Scientist: The target is a bacterial response regulator receiver, possibly one domain of a larger protein, and the binder is a nanobody.

Target sequence: MRKKEDKKRILIVDDDPAILDALRIVLEMEGYEVITLSSTDKIYKEVRSRKPSLILLDIWLPGGIDGTEVTRFIKAQEDLSHISVILISAVSNIRKMFKNSHADDFLAKPFDIDDVIEKANKYL

Starting nanobody: QVQLQESGGGLVQPGGSLRLSCAASGDISSILLDGWYRQSPGKQRELVATIGSGGSARHVYSVKGRFTISRENAKNAWYLQMNSLKPEDTGVYYCHAYLGGRGESWGQGTQVTVSS

Backbone model:
Amino acid sequence: MRKKEDKKRILIVDDDPAILDALRIVLEMEGYEVITLSSTDKIYKEVRSRKPSLILLDIWLPGGIDGTEVTRFIKAQEDLSHISVILISAVSNIRKMFKNSHADDFLAKPFDIDDVIEKANKYL
Amino acid sequence: QVQLQESGGGLVQPGGSLRLSCAASGDISSILLDGWYRQSPGKQRELVATIGSGGSARHVYSVKGRFTISRENAKNAWYLQMNSLKPEDTGVYYCHAYLGGRGESWGQGTQVTVSS
Repeated sequence: MRKKEDKKRILIVDDDPAILDALRIVLEMEGYEVITLSSTDKIYKEVRSRKPSLILLDIWLPGGIDGTEVTRFIKAQEDLSHISVILISAVSNIRKMFKNSHADDFLAKPFDIDDVIEKANKYL
Repeated sequence: QVQLQESGGGLVQPGGSLRLSCAASGDISSILLDGWYRQSPGKQRELVATIGSGGSARHVYSVKGRFTISRENAKNAWYLQMNSLKPEDTGVYYCHAYLGGRGESWGQGTQVTVSS
């Protein structure tokens, strides 16, 4: 029944092109539609226009806004608060970032690509 | 800082088999995703298969059921078993790794020729 609906859409935001490419390849092969961004300057425009169901969001982003701020903004918007957000961070910072972000989950760097797939399946 | 070395290419008849090997050395802890790509004459390089460090393998539709990617973590190596080879599989095969935070690495390429 659901195969005739649009594919679930994932937005990936990370400034590392290797991470973006690896995640896009694997998640697309899993049947997801994937949008990638390397910075924050278009993130809200892309979220509103493309309406992803899941955002994989690196905490350390160029442009002066970190991923926890982006998550808090998204979760505060009535029309966006339903979007699942998974933060990607170095393990040493995970407790502080999680408590302040309202994110739904975390992935520690370095991550296993299979753990990303498991999280995507869980929240989509 | 990651070096990849392919081996196992050659000439084979249609229906035949080959096994490609890729050995990785250097800063291998940075490897995020391993794979094989190929470049057929007159075409752009294209993905063939990927495998994660946990062993999850993915193959493009055109080779599914005929090719199998596998990984041997103890040797920092991954392989492409190619069965039921067709002339359209002819090309240069490259092993490849995405390196988290460090870009990507390519092997030198190994020629596979499927010809009657």

Where does the nanobody sit?

Colleague: On two helices and their adjoining loops, roughly target Asp16 to Glu30 and Phe111 to Ile117, where hydrophobic side chains lie among acidic ones. The binder starts with Leu32 and Leu33 from CDR1, Ser56 and Arg58 from CDR2, and Tyr98 and Gly101 from CDR3 at the interface, numbered sequentially rather than by an antibody scheme. Every structure and change in binding here is computed, with no measurement to confirm it.

Scientist: Does S53R/G55W/S56R weaken the interaction between the binder and the target?

Colleague: Yes, it is predicted to. In CDR2, Ser56 hydrogen-bonds to target Asp114, whereas Arg56 rests against that residue and forms a salt bridge with target Glu118. Positions 53 and 55 only graze target Asp112 and Asp114, before and after. The new salt bridge may not repay the lost hydrogen bond and added bulk, but the three effects can't be separated. The starting sequence remains our working design, the best so far.

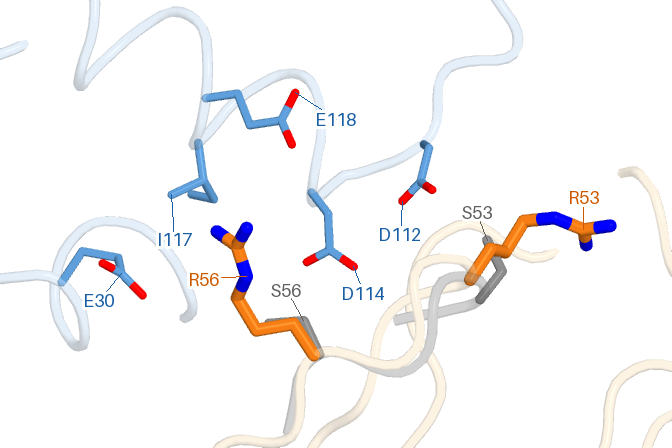
S56R and S53R near target Asp112, Asp114 and Glu118, with old side chains gray, new ones orange and target residues blue. Here and below, any dashes link polar atoms that lie close in one sampled model; only those that persist from model to model count as bonds in the text.

Scientist: Is L32A something I'd regret ordering, binding-wise?

Colleague: Probably; predicted binding gets much worse. Binder Leu32 nestles against target Ile19, Ala22, Phe111 and Ile113, bridging both parts of the site. With alanine, the nanobody has no reliable modelled position. A lone methyl group presumably leaves that hydrophobic patch unfilled, so Leu32 stays.

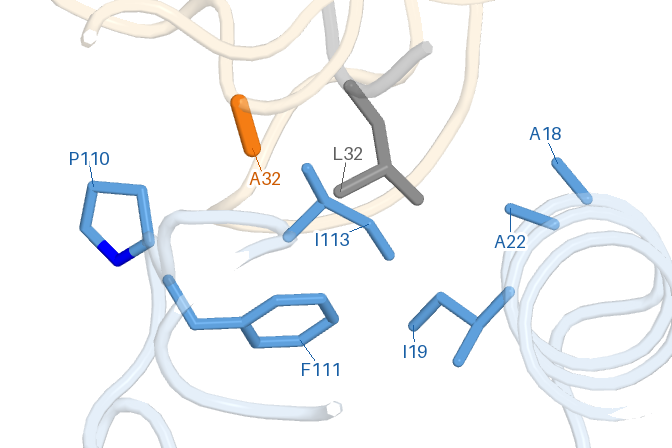
L32A beside target Ile19, Ala22, Phe111 and Ile113.

Scientist: Explain how L33V changes binding to the target.

Colleague: It sharply erodes predicted binding. Binder Leu33 lies against target Ala22, Val26 and Ile113, and the valine variant can't be placed with confidence. Valine is hydrophobic too, but it is shorter and branches nearer the backbone, so reach and shape seem to matter. We keep leucine.

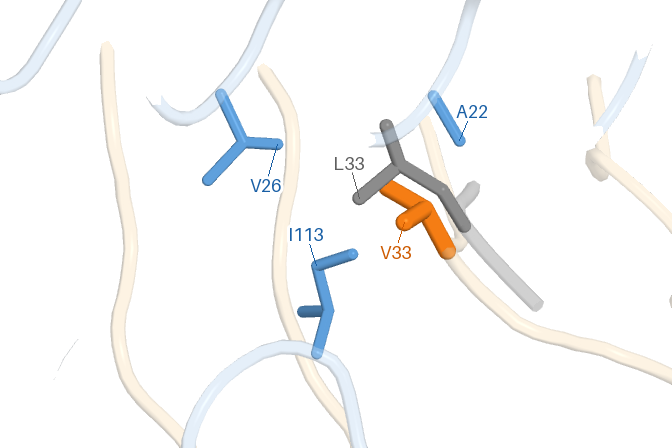
L33V beside target Ala22, Val26 and Ile113.

Scientist: Describe the change in predicted affinity resulting from L32T/L99V/G100L.

Colleague: Predicted affinity falls steeply, and the binding arrangement becomes uncertain. Threonine puts a smaller, polar side chain where Leu32 meets the hydrophobic patch. In CDR3, the original Leu99 and Gly100 merely brush target Ala18 and Asp16, respectively. Given the alanine result I suspect position 32, though this design doesn't isolate it. None of these carries forward.

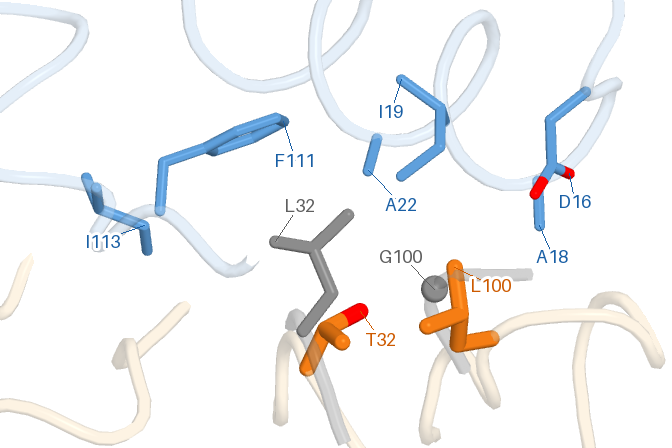
L32T and G100L with target Asp16, Ile19, Ala22, Phe111 and Ile113.

Scientist: What's the likely effect of R58Y?

Colleague: Likely a large loss in binding, by the prediction. Binder Arg58 does two jobs: it lies along target Val26 and Met29, and its charged tip forms a salt bridge with Glu30. The tyrosine variant yields no trustworthy complex. A rigid, neutral ring offers packing surface but probably can't replace that flexible reach and positive charge. Arg58 stays.

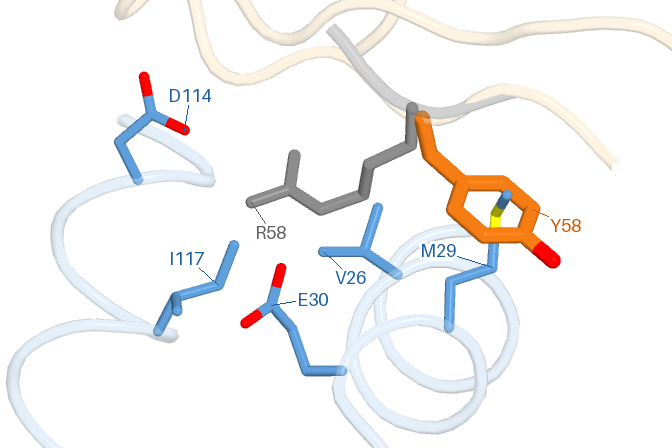
R58Y laid onto the earlier design's pose, near target Val26, Met29 and Glu30.

Scientist: Can you tell me whether binding gets worse or better with the L32A/R58M/G100R variant?

Colleague: Much worse, the prediction says, again without a dependable placement. Ala32 shrinks the hydrophobic contact, Met58 can't form the salt bridge to target Glu30, and Arg100 replaces a glycine at the edge of target Asp16. L32A is very damaging alone, so we learn little about the other two. The working design is unchanged.

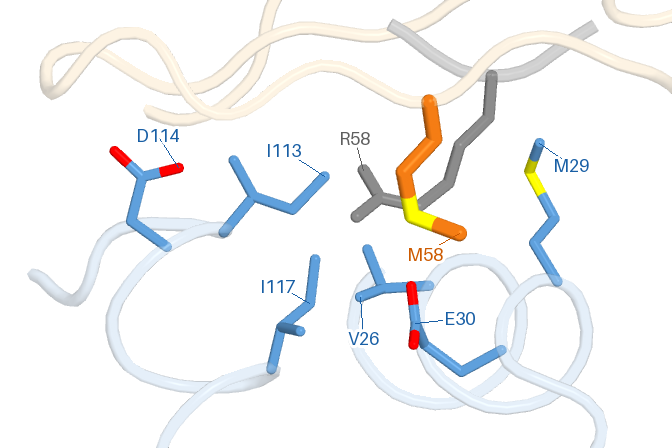
R58M near target Val26, Met29 and Glu30.

Scientist: Does Y98F weaken the interaction?

Colleague: No, the modelled interaction is essentially unaffected. Either ring at this CDR3 position sits against target Ala18, Asp21, Ala22 and Ile25. That suggests the ring does the work and the hydroxyl adds little. With nothing gained, we keep tyrosine.

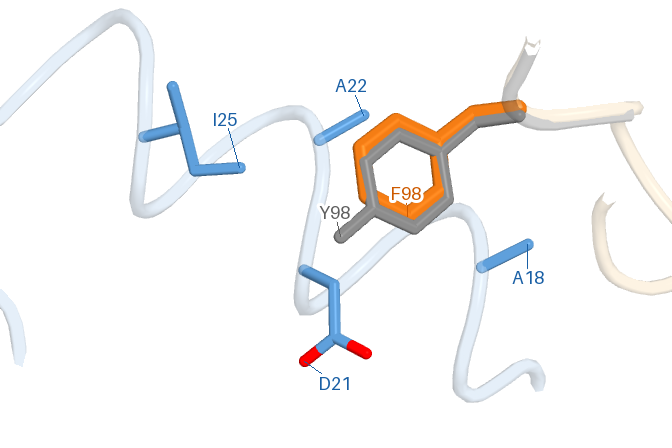
Y98F against target Ala18, Asp21, Ala22 and Ile25.

Scientist: Would I regret ordering L33Y/Y98W/G103R?

Colleague: Probably; binding is expected to get far worse, and no convincing pose emerges. Binder Leu33 and Tyr98 both lean on the helix around target Ala22, and both become larger, while arginine replaces the CDR3 glycine skimming target Ala18. Crowding is plausible, but I can't pin it on one mutation. We drop all three.

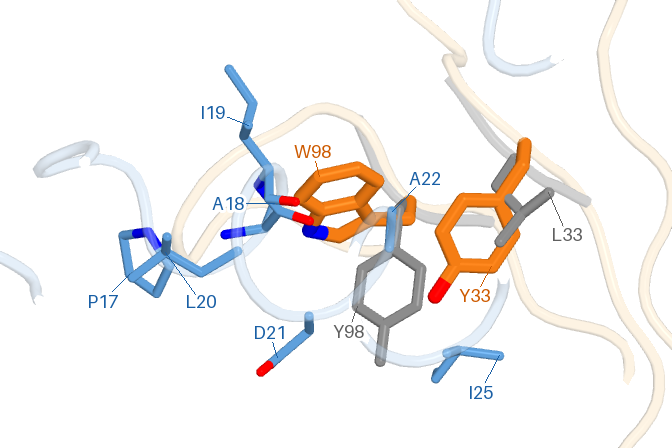
Y98W and L33Y laid onto the earlier design's pose, near target Ala18, Asp21, Ala22 and Ile25.

Scientist: Briefly, how does G103F change binding?

Colleague: It badly erodes predicted binding. Binder position 103 hardly reaches target Ala18 as either glycine or phenylalanine, so the contacts don't explain this. Perhaps CDR3 needs the backbone angles or tight spacing that glycine allows. Gly103 stays.

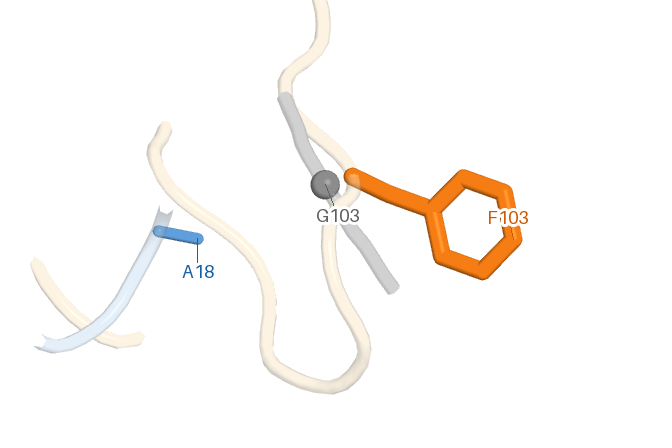
G103F near target Ala18.

Scientist: What happens to predicted affinity with L32I?

Colleague: Predicted affinity holds about steady. Binder Ile32 keeps leucine's contacts with target Ile19 and Ala22 but loses those with Phe111 and Ile113. Set beside alanine, this suggests that the position needs hydrophobic bulk and tolerates some change of shape. The working design keeps leucine.

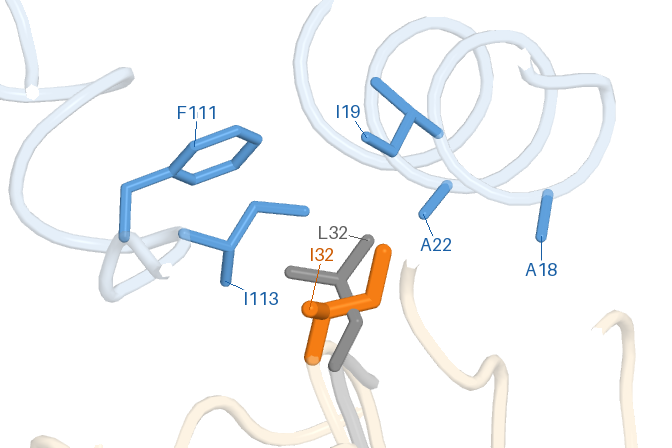
L32I beside target Ile19, Ala22, Phe111 and Ile113.

Scientist: What's the likely effect of L99D?

Colleague: Likely a loss in predicted binding. Leucine and aspartate both make only glancing contact with target Ala18, so no lost contact accounts for it. Extra negative charge may be unwelcome near an acidic site, or leucine may help support CDR3. We keep Leu99.

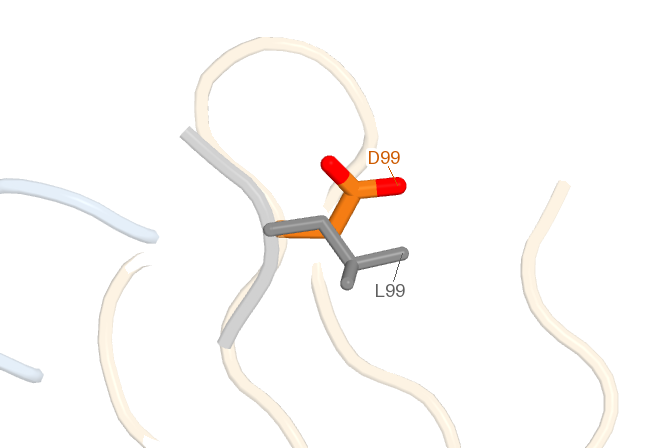
L99D, with no target residue close enough to be drawn.

Scientist: Does binding get worse or better with the G100Y variant?

Colleague: Better, most likely, going by the prediction. Binder Gly100 scarcely meets target Asp16, but Tyr100 settles against target Ile19 and Pro110 and hydrogen-bonds to the backbone of Phe111. Tyrosine seems to suit this spot by offering both a ring for hydrophobic surface and a polar group for exposed backbone. G100Y joins the working design.

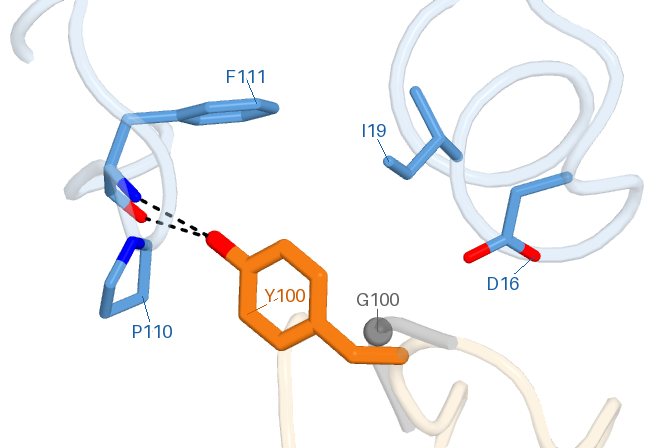
G100Y with target Asp16, Ile19, Pro110 and Phe111.

Scientist: Does L32I/S56T/R102G weaken the interaction?

Colleague: No, the modelled interaction tightens relative to the G100Y design. Binder Ile32 contacts target Ala18, Ile19 and Ala22, giving up Phe111 and Ile113. Thr56 keeps serine's hydrogen bond to target Asp114 and adds one involving the backbone. In CDR3, Arg102 has no lasting target contact, whereas Gly102 makes a backbone hydrogen bond to target Asp16, perhaps because the loop can bend closer.

L32I alone makes little difference in the starting sequence, so the new hydrogen bonds are a tempting explanation, but neither of the other mutations is tested alone. All three enter the working design.

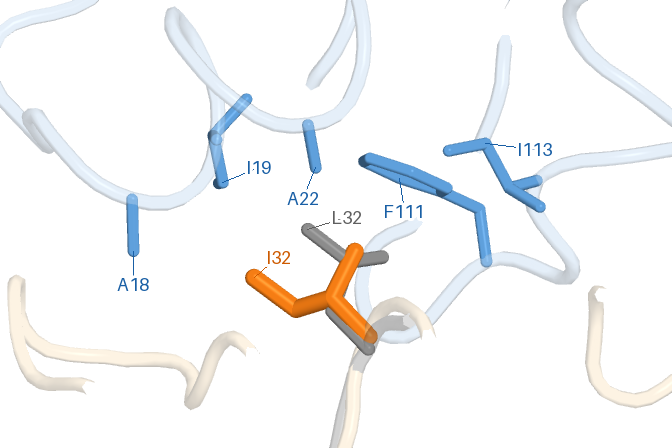
L32I beside target Ala18, Ile19, Ala22, Phe111 and Ile113.

Scientist: Is S53H/R58M/G102Y an order I'd regret?

Colleague: Probably; predicted binding gets much worse. In the current working design, Ser53 hydrogen-bonds to target Asp112, and Arg58 forms salt bridges with both Glu30 and Asp114. His53 only skims Asp112 and Asp114. Met58 still lies on target Val26 and Met29 and adds Ile117, but has no charge to pair. Tyr102 loses glycine's backbone bond to target Asp16. The extra hydrophobic contact apparently can't offset these combined polar losses, so we keep none of the three.

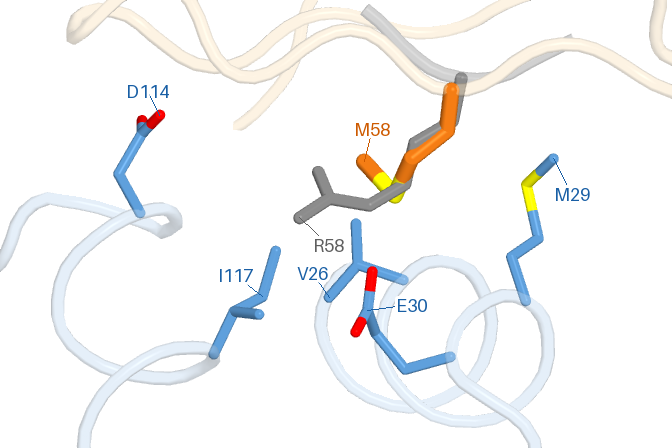
R58M among target Val26, Met29, Glu30, Asp114 and Ile117.

Scientist: How does L33I/S53G/Y98P change binding?

Colleague: It erodes predicted binding. Ile33 holds target Val26 and Ile113 but lets go of Ala22, and Gly53 loses the hydrogen bond to target Asp112. Pro98 touches target Ala18 and Ala22 without the ring's reach to Asp21 and Ile25. Binder Leu47 now meets Ile25, but binder Glu104 comes close to the like-charged Asp21. Any of these could contribute, and the working design stands.

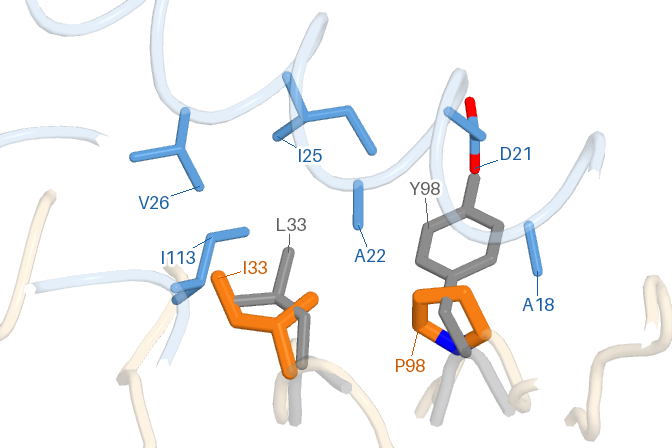
Y98P and L33I with target Ala18, Asp21, Ala22, Ile25, Val26 and Ile113.

Scientist: Describe the change in predicted affinity from Y98E.

Colleague: Predicted affinity falls sharply. Glu98 still touches target Asp21 and Ala22 but loses Ala18 and Ile25, although binder Leu33 picks up Ile25. Both Glu98 and binder Glu104 now sit near the negative charge of Asp21. Repulsion and the missing ring probably both count, which fits phenylalanine being tolerated. Tyr98 stays.

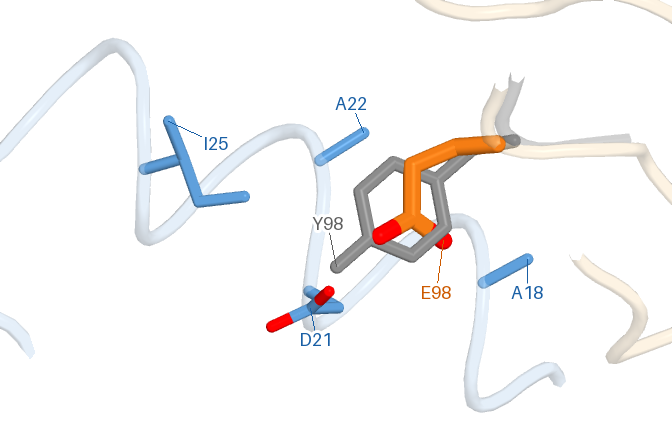
Y98E against target Ala18, Asp21, Ala22 and Ile25.

Scientist: What's the likely effect of H59V?

Colleague: Likely no real change in predicted binding. Histidine and valine at this CDR2 position both sit at the fringe, just brushing target Met29, so presumably neither contributes much. We keep histidine.

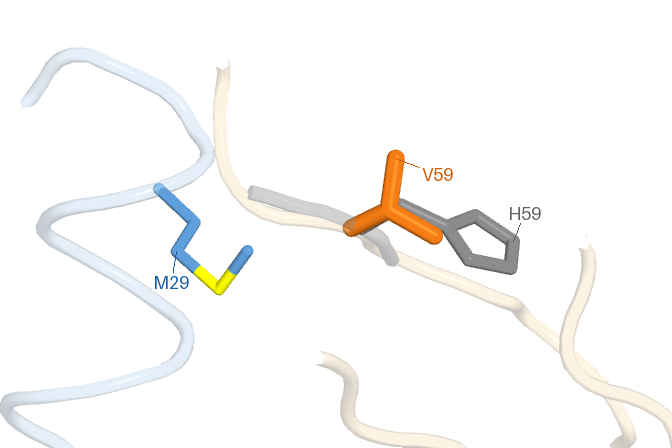
H59V near target Met29.

Scientist: Which design is best overall?

Colleague: The one carrying L32I/S56T/G100Y/R102G. It is predicted to bind better than the start, with a confidently modelled interface.

Final nanobody: QVQLQESGGGLVQPGGSLRLSCAASGDISSIILDGWYRQSPGKQRELVATIGSGGTARHVYSVKGRFTISRENAKNAWYLQMNSLKPEDTGVYYCHAYLYGGGESWGQGTQVTVSS

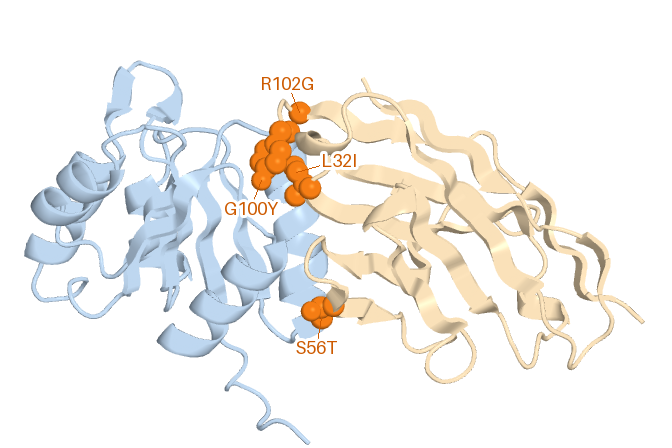
The whole final complex, with the target pale blue, the binder pale orange and side chains that differ from the start as orange spheres.

Scientist: So what does this target want from a binder?

Colleague: The predictions favor a well-fitted hydrophobic center. That means leucine or isoleucine at binder position 32 against target Ile19 and Ala22, leucine at 33 against Val26 and Ile113, and tyrosine or phenylalanine at 98 across Ala18 and Ile25. Tyrosine at 100 extends the interface to target Pro110 and the Phe111 backbone.

Around that center, they favor partners for the target's acids, particularly binder Arg58 for Glu30 and Asp114. The best design also has small hydroxyl side chains at 53 and 56 for target Asp112 and Asp114, and glycines at 101 and 102 whose backbones bond to Asp16, though those choices aren't tested singly.

They disfavor shortening the side chains at 32 or 33, replacing Arg58 with a neutral residue, placing an acid at 98 or 99, and adding bulk at Gly103.